Biochemist: The target sequence comes from an RHS repeat domain-containing protein of Xenorhabdus koppenhoeferi: EITLADGVTQKLEYDSEHRVAAVTDGEGRTTRYTYGAFDLLNQVTRPDGTTLHFSYDRLTRLNSVTASTGETYR

The starting design is an 80-residue minibinder: SRERLYALASEAAADPIEFFESLNLSPSEFMQVASKFSIVMPALNRVAAASEEELEEKVENFEEAVEDFDEVIQEILANQ

Co-folded model of the target and the binder:
Amino acid sequence: EITLADGVTQKLEYDSEHRVAAVTDGEGRTTRYTYGAFDLLNQVTRPDGTTLHFSYDRLTRLNSVTASTGETYR
Amino acid sequence: SRERLYALASEAAADPIEFFESLNLSPSEFMQVASKFSIVMPALNRVAAASEEELEEKVENFEEAVEDFDEVIQEILANQ
């Protein structure tokens, strides 16, 4: 894992497909990423466990983002 | 500059939801920013997976994606 110095140390973790699956900040809080079809960003999970889900149309354009807290952006 | 683009990408990737919230975006502005961010992460992944021969190309593509992301944010902030 490569740690980038920017005044706060970050640790990057990768999945088996070499995609960034987690970023851990200098305070130990981890944000997680998953990917779907065509390596498009599927979901971001906050350190507190809340998530954003990214949905795409047939042309792979971002169609909506849905928060686990109930909000949907179009 | 390159340094600013990498700082932007690093800040956004560490906690993108908090980053988006800090911009106080309308729903349509959120979608514009989120759309560009959804391109940045795959581009970063391509850099991470690149061979020595591919690396320069993938880095250029990543920087372009971050520039596009930054541009949308700056446009939005300029109009607030």

What does the site look like?

Structural biologist: It is mostly strands, displaying hydrophobic residues such as Val20, Tyr33, Val65 and Tyr73 alongside polar Gln10 and Arg46. The binder lays its helices across them. However reasonable they sound, all structures and outcomes here are computed, not measured.

Biochemist: True or false: M31E, in helix 3, binds about as well as the starting design?

Structural biologist: False; it is predicted to bind far worse. The binder's Met31 lies against target residues Leu62 through Val65, plus Tyr73 and Arg74. With glutamate, no reliable binding arrangement emerges, probably because burying a charge there is costly. The starting design remains our baseline.

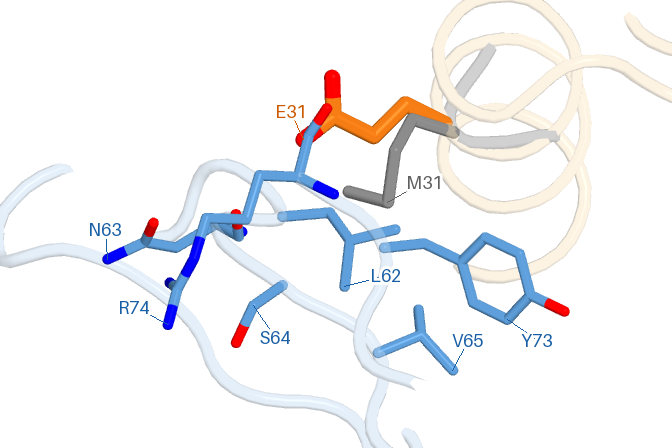
M31E overlaid on the earlier pose near target Leu62, Val65 and Tyr73, with the old side chain gray, the new orange and target residues blue. Only one of the repeated predictions is pictured each time, with dashes for its possible hydrogen bonds; some don't hold up in repeat predictions, and the text doesn't count them.

Biochemist: Does the A14N mutant, in helix 1, outperform the baseline?

Structural biologist: Yes, predicted binding improves. Asparagine keeps alanine's backbone hydrogen bond to target Thr31 and adds a hydrogen bond to target Gln10. That may outweigh the contact lost between binder Ile17 and target Val44. A14N joins the baseline.

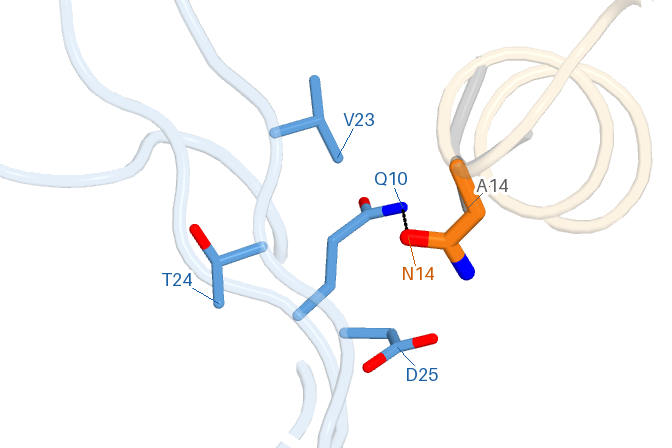
A14N with target Gln10, Val23, Thr24 and Asp25.

Biochemist: Does D15Q, in the following loop, reduce binding?

Structural biologist: Yes, sharply, in the prediction. Binder Asp15 forms a salt bridge with target Arg46 and touches Pro47; neutral glutamine holds neither, suggesting that the charge matters.

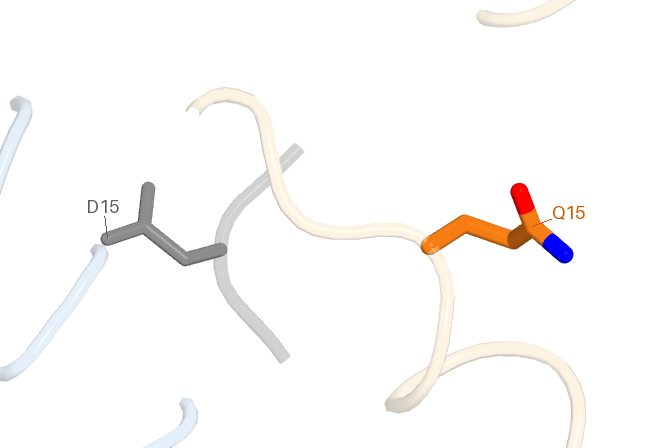
D15Q, with the old binder overlaid on the new pose.

Biochemist: Before I put V59A on the order sheet, does it hurt binding?

Structural biologist: No, it is predicted to be essentially neutral. Neither valine nor alanine makes lasting contact with the target from this helix 4 position. The baseline keeps valine.

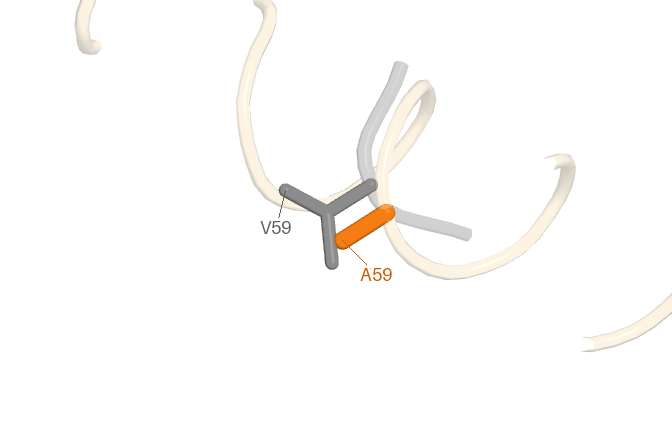
A close-up of V59A.

Biochemist: If we make F30D, in helix 3, do we lose affinity?

Structural biologist: Yes, predicted affinity falls steeply. Binder Phe30 rests on target Val65 and Tyr73, whereas the mutant finds no convincing placement. Small, charged aspartate is presumably a poor substitute for a ring on that hydrophobic patch.

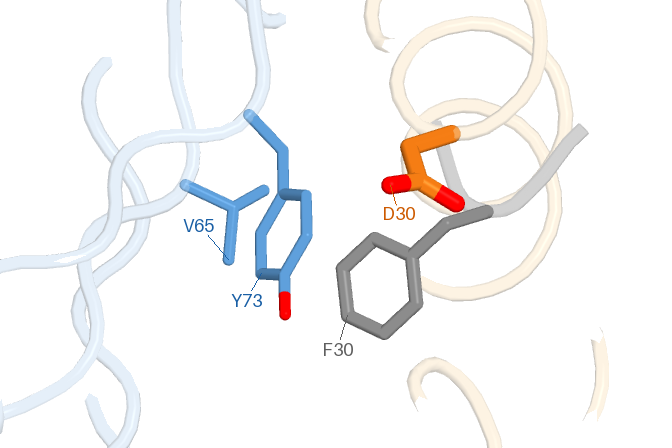
F30D with target Val65 and Tyr73.

Biochemist: Suppose I claim that A13P, in helix 1, leaves binding about the same. True or false?

Structural biologist: False; modelled binding is worse. Binder Ala13 makes a backbone hydrogen bond to target Tyr33. Proline, which has no amide hydrogen, loses it, and the backbone bonds from binder Ser10 and Asn14 go too. The whole stretch may be disturbed.

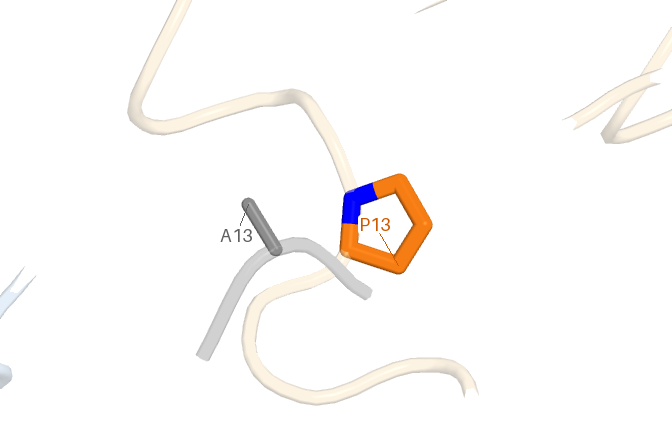
A13P, with the old binder overlaid on the new pose.

Biochemist: Does P42K, in helix 3, beat the baseline?

Structural biologist: Yes, by a wide predicted margin. Proline only grazes target Asp39, Leu40 and Leu41, while lysine hydrogen-bonds to the backbone of target Phe38. Binder Tyr6 and Leu44 also gain contact with target Leu4. Both the new bond and relieving the helix of a proline could contribute. P42K is carried forward.

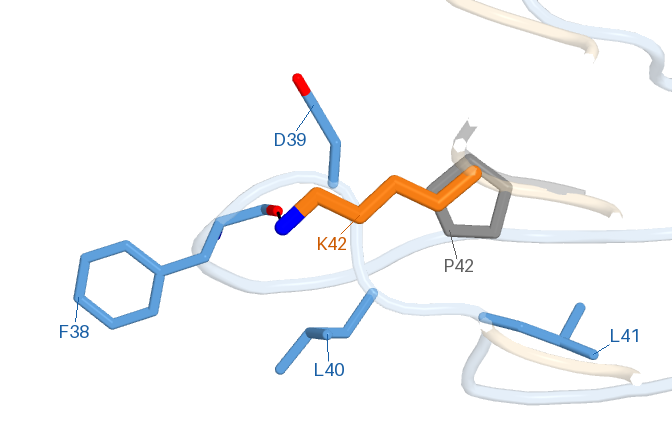
P42K with target Phe38, Asp39, Leu40 and Leu41.

Biochemist: Does N14Q weaken binding?

Structural biologist: Yes, computed binding drops. Glutamine retains asparagine's bonds to target Gln10 and Thr31 and adds others to the backbone of Asp25 and Arg29, while binder Asp15 leaves target Pro47. These contacts don't readily explain the decline; extra hydrogen bonds need not help.

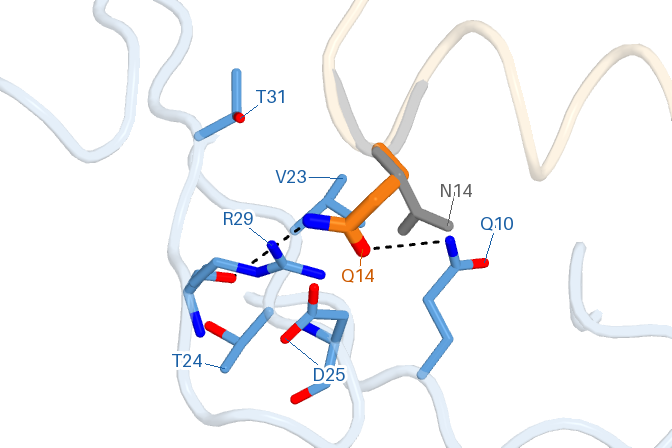
N14Q with target Gln10, Asp25, Arg29 and Thr31.

Biochemist: Before ordering M41S, in helix 3, should I expect it to hurt?

Structural biologist: Yes, binding is expected to suffer badly. Binder Met41 nestles against target Val20 and Tyr33, and the mutant cannot be placed with confidence. Serine is probably too short and polar to cover them.

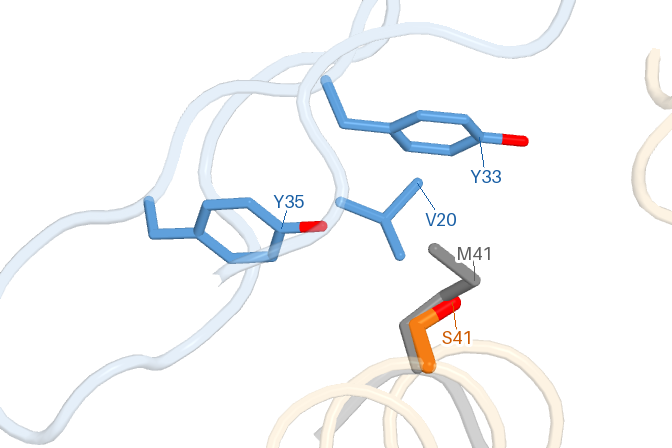
M41S overlaid on the earlier pose, with target Val20, Tyr33 and Tyr35.

Biochemist: If we go back to alanine with N14A, do we lose affinity?

Structural biologist: Yes, the predicted loss is large. The backbone bond to target Thr31 survives, but the bond to Gln10 disappears, as does packing by binder Tyr6 and Asp15. Since glutamine also falls short, asparagine seems to offer a suitable length as well as polarity.

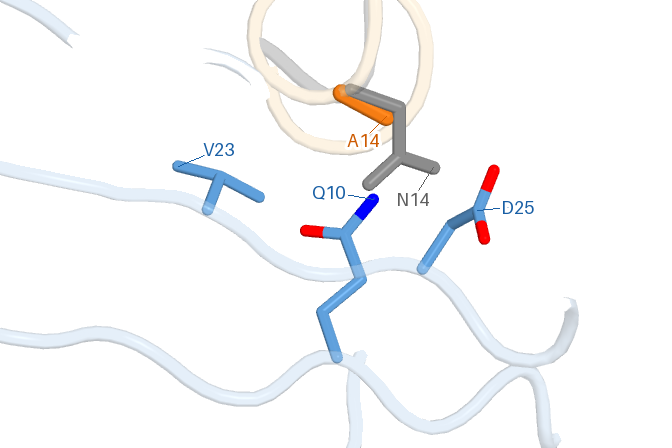
N14A with target Gln10, Val23 and Asp25.

Biochemist: True or false: the S10Q mutant, in helix 1, roughly matches the baseline?

Structural biologist: False; its predicted binding is far worse. Binder Ser10 touches target Leu4 and hydrogen-bonds to target Gln10 through both backbone and side chain. The replacement packs more broadly, reaching target Val8, but loses the side-chain bond. Binder Tyr6 and Leu44 also leave target Leu4, perhaps through crowding.

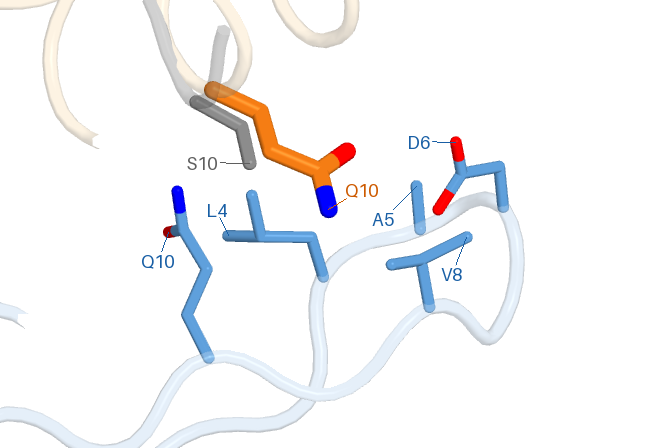
S10Q with target Leu4, Val8 and Gln10.

Biochemist: Does S38P, in helix 3, outperform the baseline?

Structural biologist: No, they are predicted to perform alike. Serine touches target Leu41, and proline adds Phe54 and Tyr56. Losses elsewhere, including binder Asn14's bond to target Gln10, may offset that gain. Serine stays.

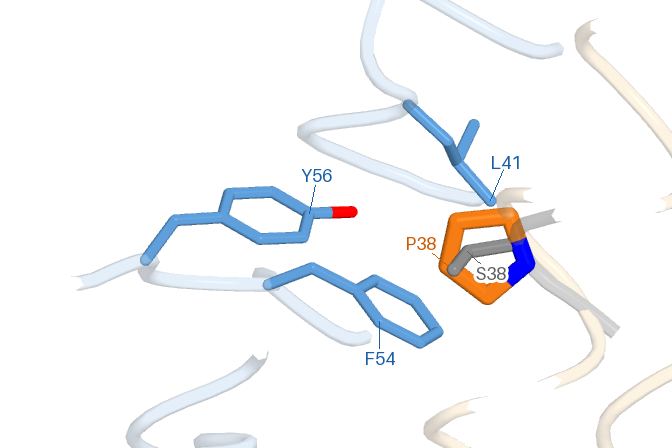
S38P with target Leu41, Phe54 and Tyr56.

Biochemist: Does M41F reduce binding?

Structural biologist: Yes, modelled binding falls greatly. Methionine's fit against target Val20 and Tyr33 gives way to an uncertain arrangement. With serine and phenylalanine both faring badly, this spot appears to need a flexible hydrophobic chain.

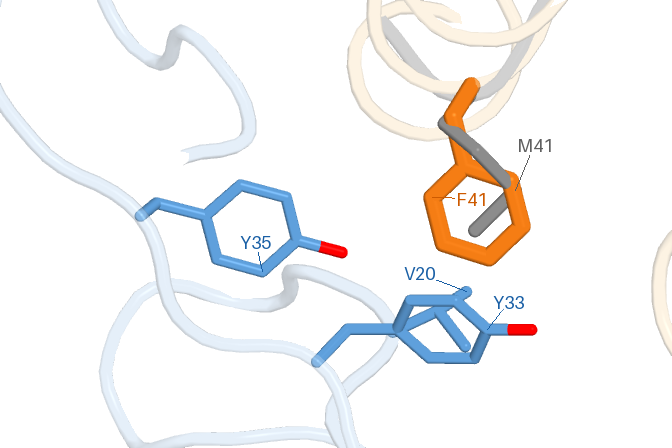
M41F with target Val20, Tyr33 and Tyr35.

Biochemist: Before A34I goes on the order sheet, does that change harm binding?

Structural biologist: Yes, severely, according to the prediction. Binder Ala34, in helix 3, just brushes target Phe54, Leu62 and Val65. Isoleucine presses against Phe54 and Val65, but binder Phe30 loses Val65 and binder Met31 loses target Asn63. The added bulk may displace its neighbours.

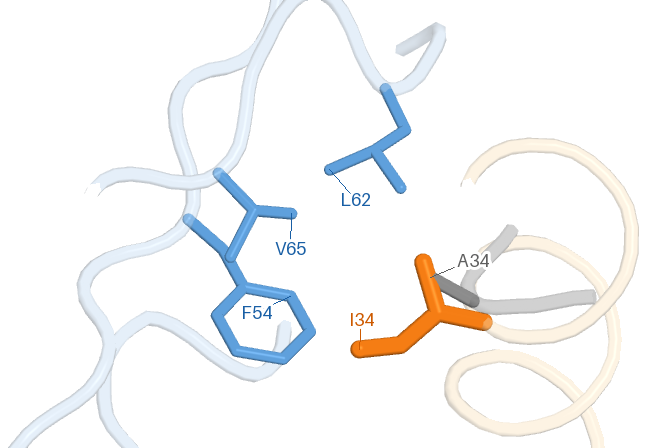
A34I with target Phe54, Leu62 and Val65.

Biochemist: Would S10H cost us affinity?

Structural biologist: Yes, computed affinity drops sharply. Histidine keeps the contact with target Leu4 and the backbone bond to target Gln10, but loses serine's side-chain bond, as glutamine does. Both results suggest that a small hydrogen-bonding residue suits this position.

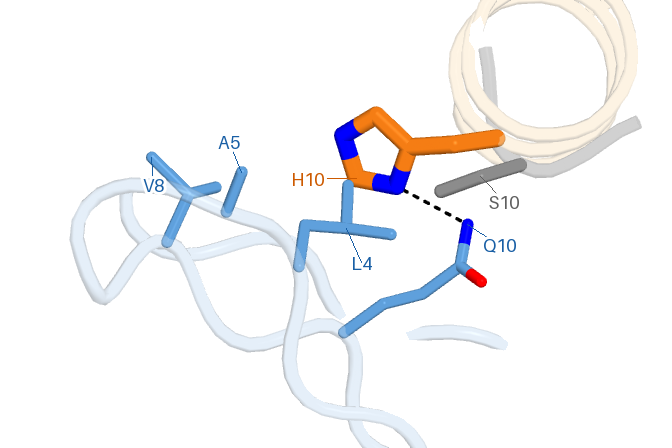
S10H with target Leu4, Ala5, Val8 and Gln10.

Biochemist: True or false: N24G, in a binder loop, binds about as well as the baseline?

Structural biologist: False; it is predicted to bind better, and the change is kept. Neither residue steadily touches the target, so contacts offer no explanation. Glycine might ease the turn between helices 2 and 3.

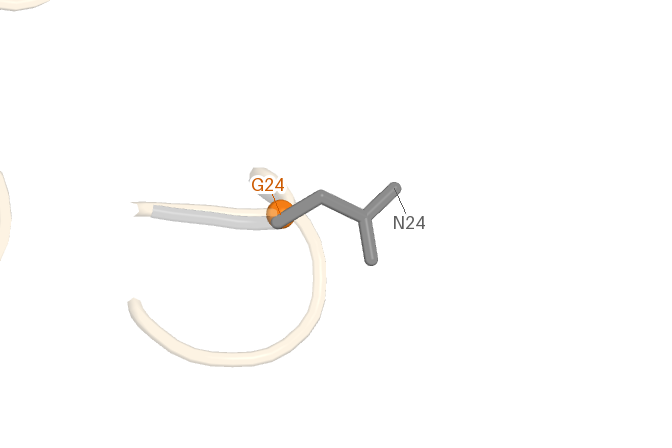
A close-up of N24G.

Biochemist: Which design comes out best overall?

Structural biologist: The one carrying A14N, N24G and P42K, with a confidently modelled interface and far better predicted binding than the start: SRERLYALASEAANDPIEFFESLGLSPSEFMQVASKFSIVMKALNRVAAASEEELEEKVENFEEAVEDFDEVIQEILANQ

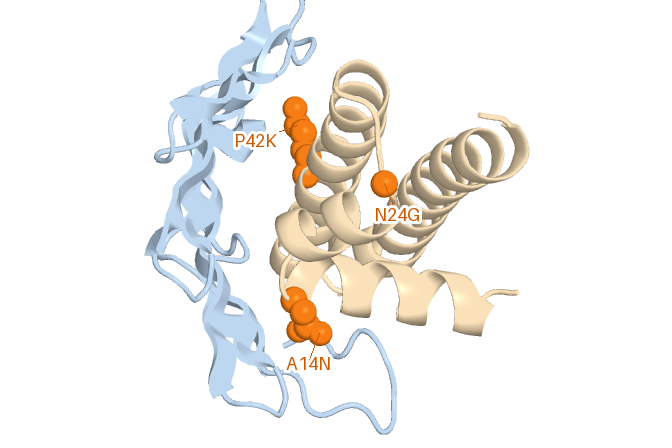
The final complex, target pale blue and binder pale orange, with side chains that differ from the start as orange spheres.

Biochemist: So what does this target want from a binder?

Structural biologist: The predictions favor hydrophobic anchors on helix 3: Phe30 and Met31 over target Val65 and Tyr73, and flexible Met41 against target Val20 and Tyr33. Around them, they favor well-matched polar groups: binder Ser10 and Asn14 for target Gln10, acidic Asp15 for target Arg46, and Lys42 for the backbone of target Phe38. Glycine suits the binder's loop position 24.

On the binder, they argue against acidic residues at 30 or 31, serine or a rigid ring at 41, extra bulk at 10 or 34, a longer or shorter side chain at 14, and losing the charge at 15. Proline is tolerated at 38 but disfavored at 42 and at 13, where the backbone itself bonds to the target.